Engineer: The target is rice GTPase activating protein 1: MLGHLVGLVKVRVVRGVNLAVRDLRSSDPYVIVRMGKQKLKTRVIKKTTNPEWNDELTLSIEDPAVPVRLEVYDKDTFIDDAMGNAELDIRPLVEVVKMKIEGVADNTVVKKVVPNRQNCLAEESTIYISEGKVKQDVVLRLRDVECGEIELQLQWVDIPGSKGV

The starting design is an 86-residue minibinder: MTLEELYIELMNDPEKAEEFALMSLEEHKKMAEKYKNSPDKLKLFAFAAVLAIQKVWSEFDEPDDTEDMKKMWESMEYFRNKYLKQ

This is the structural model for those sequences.
């Protein structure tokens, strides 16, 4: 068993959309994903405000109540410029995992999370079953910046031998 | 050493984590060979490897296209695609 983990969340950082300019009409963006002590980052994509990273980052989950924080930066020689940030609550994903749904049609939507003043959702986020896995599509509107959105895909992953959720 | 002991070591000892992460893909494959007859243990090894290498990758202050950074990314991609897509 991998310590006291209840599971893993694969965070696929799919793309950024209309990200802010920080470097002469463009940017070299990358994303830092934080949860508790975990700090993970994507690769840098040069000279674009619409990067398609499609990088998969894997979070270890001990406590789903700890928020996931995303920070977007422009890679620079000296100090990287901030390009906004957002938070993501994974508890709705975990709620669906706890249902232990089986035998449903592929891509069955189980739960929808709506944008509100307390979250960073840019649009309705769906939690669904695909290929026997619980997944969630997420679009986040970045804060502390003039523009930009980040598109994510989440997938819950069970750890063999873990007690789970 | 068990897989659980390996994982705990990699998460708690930065020097061991870096040493592990900087191994070649072939060296990582050789370590995985120990578990070839247990799909569950192979999957657990793959998780431990990805988590450890990813942690080191994210802490390194080097351009992504250096040999060390590319090597670590290659190992993560291998284990993700081979053992962790299912």
């Amino acid at each position: 068993m991998l310590g006291h983990l209840v599971g893993l969340v694969k965070v696929r950082v799919v793309r950024g959309v209309n990200l802010a300019v920080r470097d002469l009409r463009s940017s070299d963006p990358y994303v830092i994903v934080r949860m508790g002590k975990q700090k993970l980052k994507t690769r840098v994509i040069k000279k674009t405000t619409n990067p398609e990273w499609n990088d998969e980052l894997t979070l270890s989950i001990e406590d789903p109540a700890v928020p996931v924080r995303l920070e977007v930066y422009d890679k620079d020689t000296f100090i990287d410029d901030a390009m906004g940030n957002a938070e993501l609550d994974i508890r709705p994903l975990v709620e669906v995992v706890k249902m232990k749904i089986e035998g449903v049609a592929d891509n069955t939507v189980v739960k929808k999370v709506v944008p509100n003043r307390q979250n960073c959702l840019a649009e309705e986020s769906t939690i669904y079953i695909s290929e026997g896995k619980v997944k969630q599509d997420v679009v986040l509107r970045l804060r502390d910046v003039e523009c930009g959105e980040i598109e994510l895909q989440l997938q819950w992953v069970d750890i063999p031998g873990s007690k789970g959720v | 050493m068990t897989l659980e002991e390996l994982y705990i070591e990699l998460m708690n000892d930065p020097e061991k984590a870096e040493e592990f992460a900087l191994m070649s893909l072939e060296e990582h494959k050789k370590m995985a060979e120990k578990y070839k007859n247990s799909p569950d243990k192979l999957k657990l090894f793959a998780f431990a490897a990805v988590l450890a290498i990813q942690k080191v990758w994210s802490e390194f202050d080097e351009p992504d296209d250096t040999e060390d950074m590319k090597k670590m990314w290659e190992s993560m991609e291998y284990f993700r695609n081979k053992y962790l897509k299912q």

How does it sit?

Analyst: All structures and binding changes here are computed predictions, not laboratory measurements. The binder's helix 4 lies across the target's strands, with F47 on target L8 and V157, L51 on target T58, and Q54 and S58 hydrogen-bonding to the target backbone. From helix 5, W73 rests against target R43 and D55, while R80 forms a salt bridge with target E56. Helix 1 meets the target's N-terminus.

Engineer: Predict the consequence of E4W, F47L and W73D for target engagement.

Analyst: Probably much weaker engagement. Binder L47 keeps target L8 but loses V157, and D73 trades aromatic packing for a salt bridge with target R43. Binder position 4 moves from target M1 to L2 and I159. The new contacts may not repay the loss of the original rings.

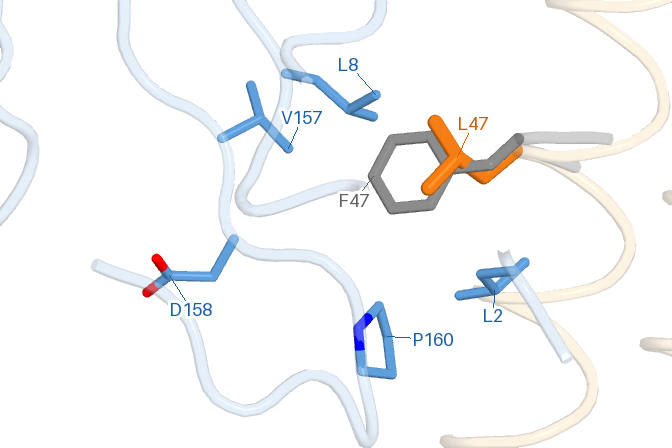
Binder F47L near target L2, L8, V157 and P160, with the old side chain gray, the new one orange and target residues blue. The close-ups each come from a single predicted structure, whose polar contacts are dashed; a bond that most other predictions lack is treated as absent in the text.

Engineer: How do W73Q and L84W look for binding?

Analyst: Poor; predicted binding deteriorates. In the binder's tail, W84 lies against target K10 and T58, replacing a backbone hydrogen bond to K10. Binder Q73 only grazes target R43 and leaves D55, so the broad face of the tryptophan may be missed.

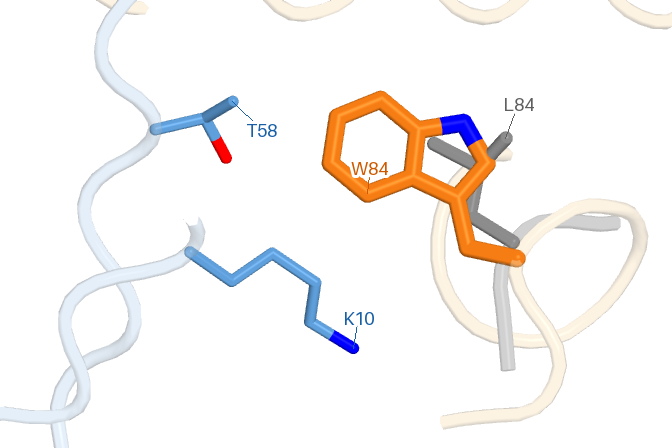
Binder L84W with target K10 and T58.

Engineer: Is this binder improved by D40Y, S58E and L84N?

Analyst: It appears not; predicted binding worsens sharply, with no reliable placement. In the reference, still the starting design, binder D40 touches target P160, L84 bonds to target K10, and S58 sits against target L40. Glutamate may be too long for the serine's place, though this trial cannot separate the mutations.

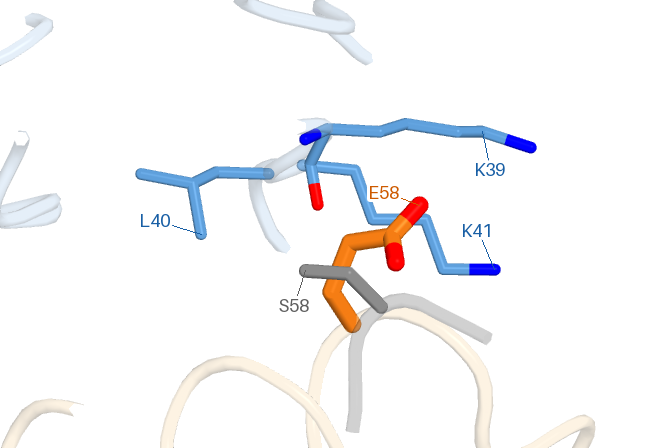
Binder S58E with target K39, L40 and K41.

Engineer: Predict what L51K, D61Q and D64Q do to engagement.

Analyst: Probably far weaker engagement, and the pose becomes uncertain. Lysine puts a charge where binder L51 covered target T58. The binder's loop also loses acidic groups, D64 against target R43 and D61 faintly touching target K75, which plausibly suited those basic neighbours.

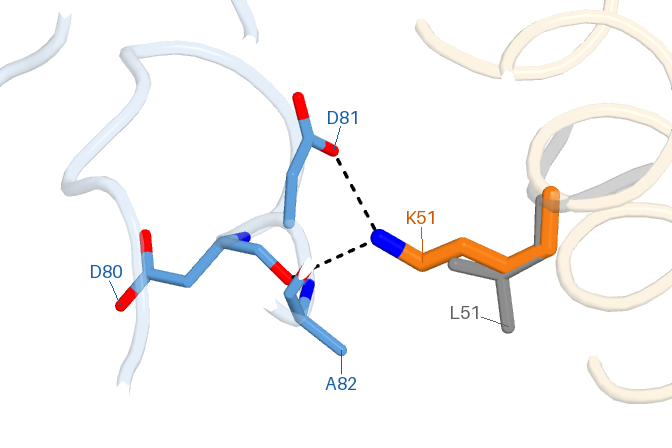
Binder L51K near target D80, D81 and A82, with the old binder laid onto the new pose.

Engineer: How do E4Y, Q54H and R80Y look?

Analyst: Very poor; modelled binding falls steeply, and no new contacts can be trusted. Binder E4 touched target M1, while Q54 and R80 bonded to the backbone of target T58 and E56, respectively. Such bonds need precise reach and direction, which the rings may not reproduce.

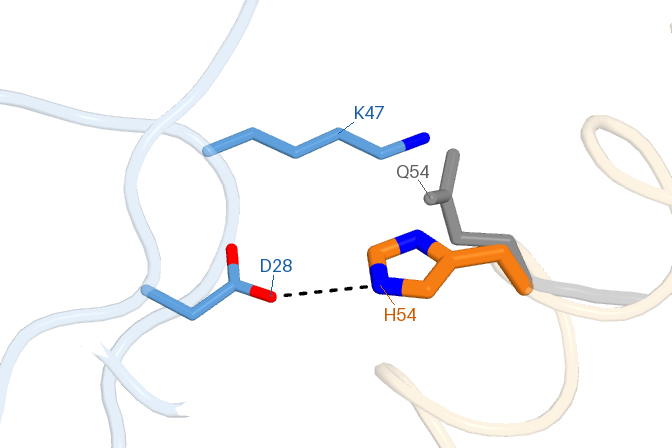
Binder Q54H near target D28 and K47, with the old binder overlaid on the new pose.

Engineer: Do D40T, L44M and S58L improve the binder?

Analyst: Apparently not; expected binding is much worse, without a dependable pose. Binder D40 and L44 both rested on target P160. Leucine at binder position 58 adds bulk and cannot make serine's side-chain bond to the target K41 backbone. Crowding there is again a possible cause.

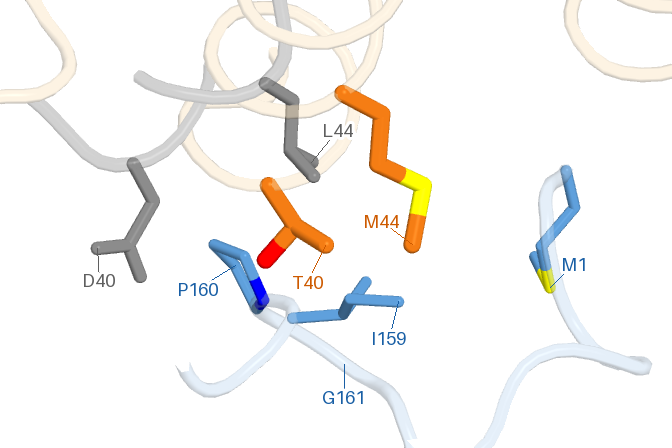
Binder L44M and D40T with target M1, I159, P160 and G161.

Engineer: Predict the effect of W73E, R80H and Q86D.

Analyst: Probably much weaker engagement. Binder E73 pairs with target R43 but gives up the ring's packing. H80 touches target K10 and hydrogen-bonds to target E56, without arginine's salt bridge. In the tail, D86 still touches target K133 but loses the backbone bond and sits near target E131, a possible source of repulsion.

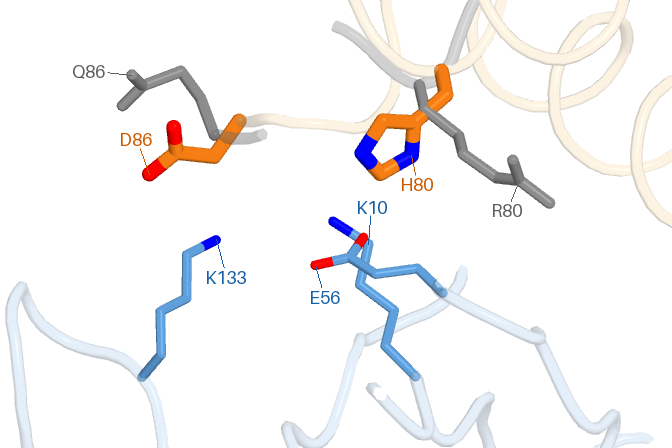
Binder R80H and Q86D with target K10, E56 and K133.

Engineer: How do E4I, Y7W and S58E look for binding?

Analyst: Poor; computed binding deteriorates greatly, leaving the binder's position unresolved. Binder E4 and Y7 previously met target M1 and L2. Changing them could matter, but this is another failure with a larger side chain at binder position 58, close to the target backbone.

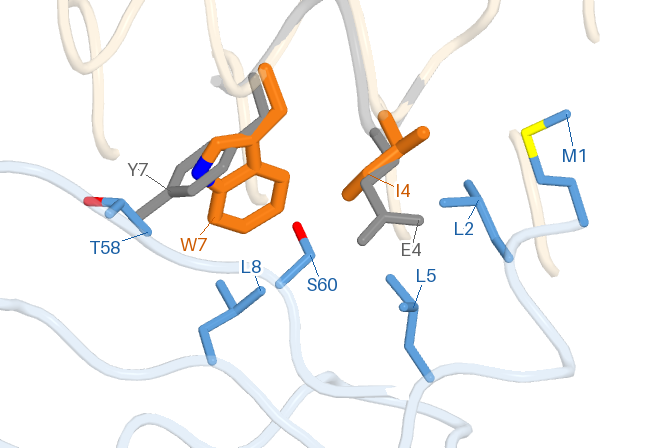
Binder E4I and Y7W near target M1, L2, L5 and L8, with the old binder laid onto the new pose.

Engineer: Is the binder improved by F60W, W73K and L84Y?

Analyst: It appears not; predicted binding worsens. Binder W60 keeps its backbone bond to target K41, and Y84 lies against target K10 and T58, bonding to the latter. However, K73 replaces packing with a positive charge beside target R43, and binder W57 loses its packing against target K41 and R43. Repulsion may loosen that patch.

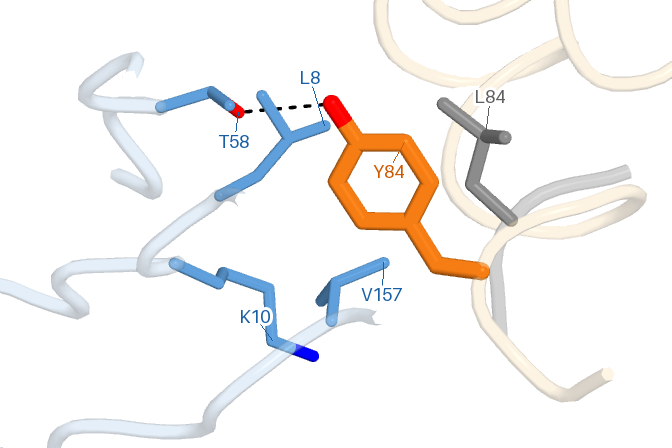
Binder L84Y with target L8, K10, T58 and V157.

Engineer: Predict the consequence of F47N and S58M.

Analyst: Probably far weaker engagement, with no settled pose. Asparagine is a polar substitute for a ring that covered the hydrophobic target L8 and V157, and methionine needs more room than serine beside target L40. Either could be responsible.

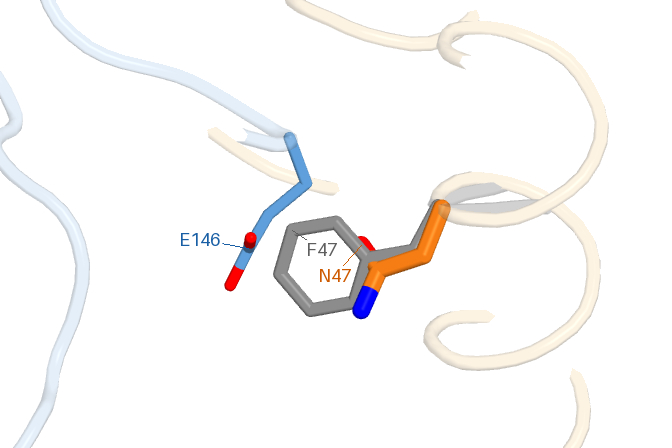
Binder F47N near target E146, with the old binder overlaid on the new pose.

Engineer: How do F47V, W73G and M76Y look?

Analyst: Very poor; predicted binding drops heavily. Binder Y76 gains hydrogen bonds to target E56 and T58, where methionine had no lasting contact. But V47 touches target L2 and L8 without reaching V157, and G73 loses hold of the target. Glycine may also destabilize helix 5.

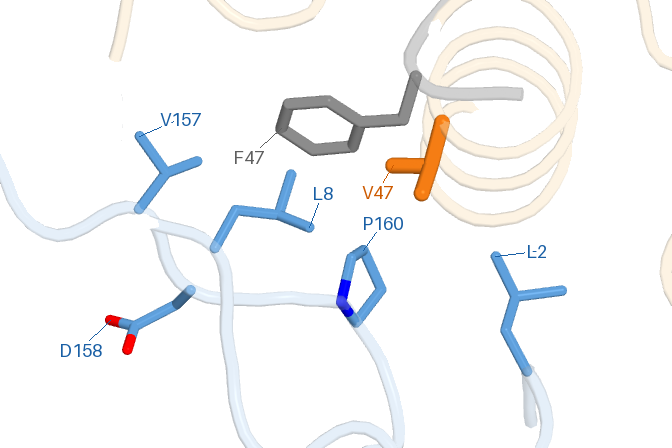
Binder F47V with target L2, L8, V157 and P160.

Engineer: Is this binder improved by E4N and K85N?

Analyst: It appears so; predicted binding improves, and this becomes the reference. Binder N4 stays against target M1 and adds a bond to the target G3 backbone. N85 removes a positive charge near target R12 and bonds to target K10, although binder L84 loses its own bond there. Both reduced repulsion and the new bonds may contribute.

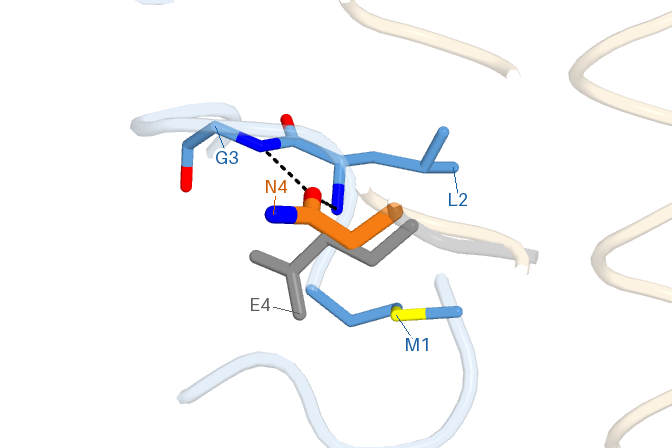
Binder E4N with target M1, L2 and G3.

Engineer: Predict how F47K and Q54W affect engagement.

Analyst: Probably much weaker engagement, and the placement is unreliable. In the new reference, binder F47 nestles among target L2, L8, V157, I159 and P160, an unlikely home for a charge. Tryptophan may also fit badly where binder Q54 touched target L40 and L57 and bonded to the target T58 backbone.

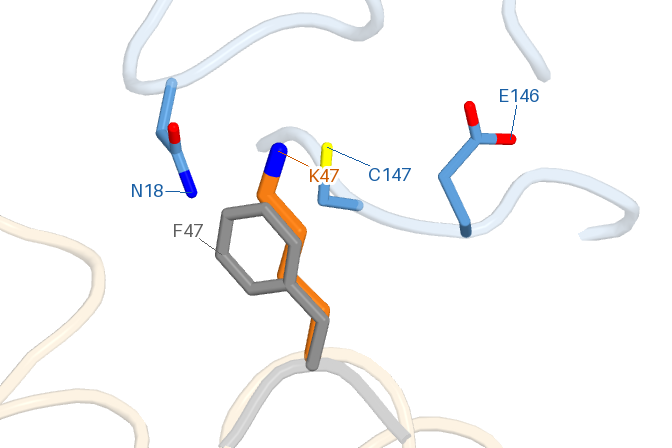
Binder F47K near target N18, E146 and C147, with the old binder laid onto the new pose.

Engineer: How do I8D, A48I and S58A look for binding?

Analyst: Promising: modelled binding improves, and all three join the reference. Binder A58 gives up the bond to target K41 but fits against target K39 and L40, while binder E59 gains a salt bridge with that K39. D8 newly reaches target M1, and I48, like alanine, only brushes target L2. Small size at position 58 seems to matter more than the hydroxyl, though no mutation is isolated.

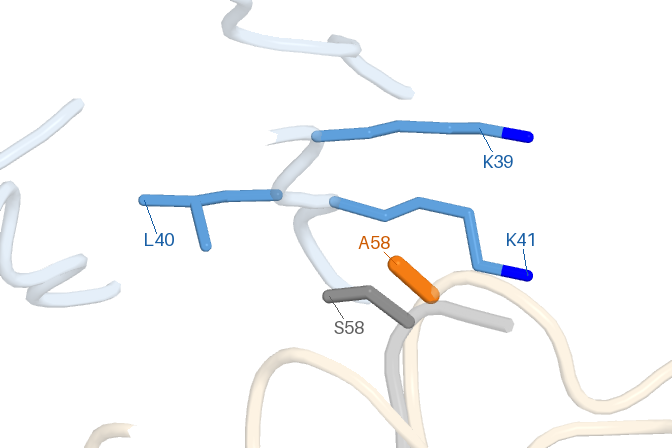
Binder S58A with target K39, L40 and K41.

Engineer: Do D8M, D40R and Q54F improve it?

Analyst: It appears not; expected binding is far worse, with no trustworthy pose. Binder D8 touched target M1, and D40, whose charge is now reversed, touched target P160. Phenylalanine cannot supply glutamine's hydrogen bond to the target T58 backbone, and that may be costly.

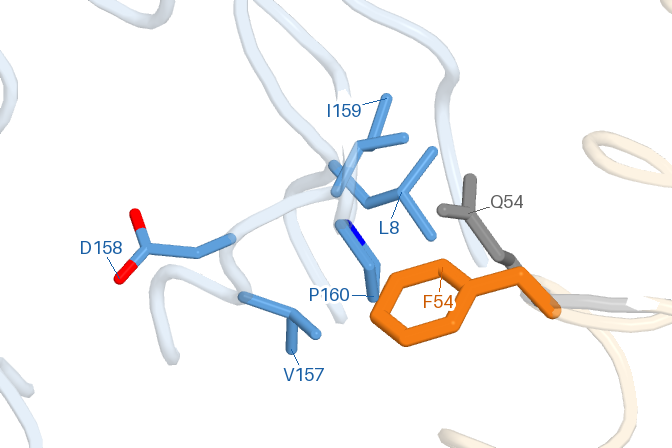
Binder Q54F near target L8, V157, I159 and P160, with the old binder overlaid on the new pose.

Engineer: Predict the consequence of D40V, W73D and L84E.

Analyst: Probably little change in engagement, so the reference stays. Binder V40 largely leaves target P160, and D73 exchanges packing for a salt bridge with target R43. E84 pairs with target K10, which leucine only grazed, but approaches the like-charged target E56. Gains and losses may cancel, so losing the ring at position 73 seems tolerable in some settings.

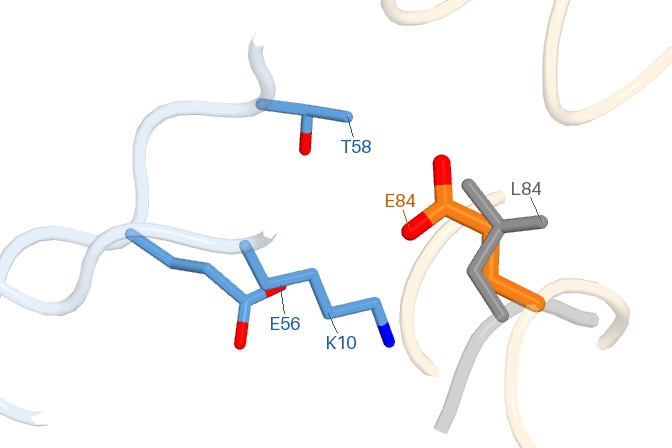
Binder L84E with target K10, E56 and T58.

Engineer: How do F47I, W73Y and R80T look?

Analyst: Mildly promising: predicted binding improves slightly, and these mutations are kept. Binder I47 holds target L8 and I159 but loses P160. Y73 preserves packing against target R43 and D55 and adds hydrogen bonds to both. T80 still touches target E56 without the backbone bond, while binder K43 gains one to target D158. The added bonds may just outweigh the losses.

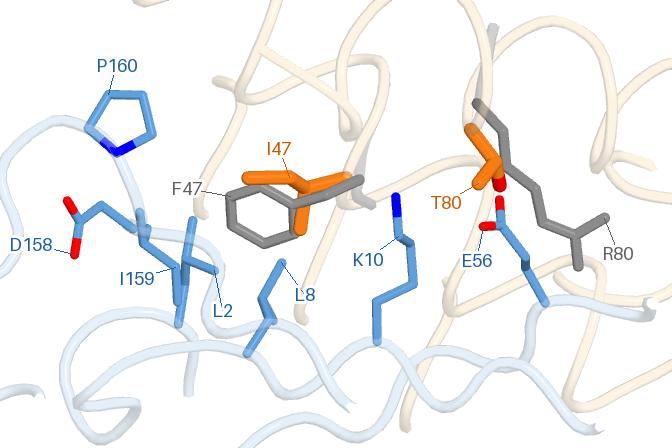
Binder F47I and R80T with target L8, K10, E56, I159 and P160.

Engineer: Which design ranks highest overall?

Analyst: That last variant, which is predicted to bind far better than the start and has a confidently modelled interface. It carries E4N, I8D, F47I, A48I, S58A, W73Y, R80T and K85N: MTLNELYDELMNDPEKAEEFALMSLEEHKKMAEKYKNSPDKLKLFAIIAVLAIQKVWAEFDEPDDTEDMKKMYESMEYFTNKYLNQ

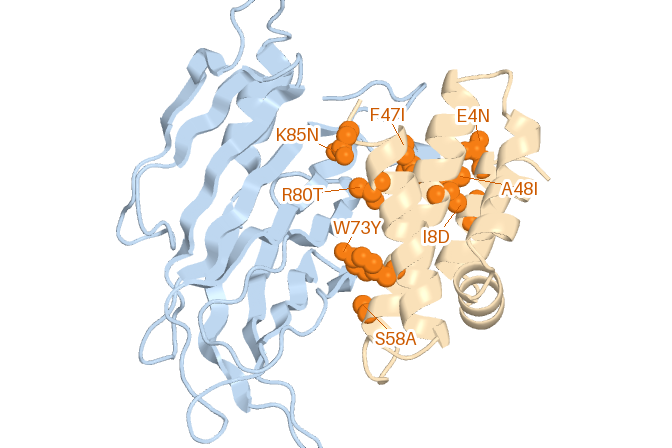
The whole final complex, with the target pale blue, the binder pale orange and side chains that differ from the start as orange spheres.

Engineer: What does this target want from a binder?

Analyst: The mutations come in groups, so preferences at single positions are inferences. On helix 4, the predictions favor isoleucine or phenylalanine at 47 for the hydrophobic patch around target L8, leucine at 51 over target T58, glutamine at 54 to bond to that residue's backbone, and a small residue such as alanine at 58. On helix 5, they favor an aromatic residue at 73, with tyrosine offering both packing and hydrogen bonds to target R43 and D55. Neutral, polar asparagines suit binder positions 4 and 85.

They argue against bulk at binder position 58, rings at 54, polar or charged residues at 47, and lysine at 51 or beside target R43 and R12. Even leucine and valine at 47 appear only in much poorer variants, so shape may matter as well as hydrophobicity.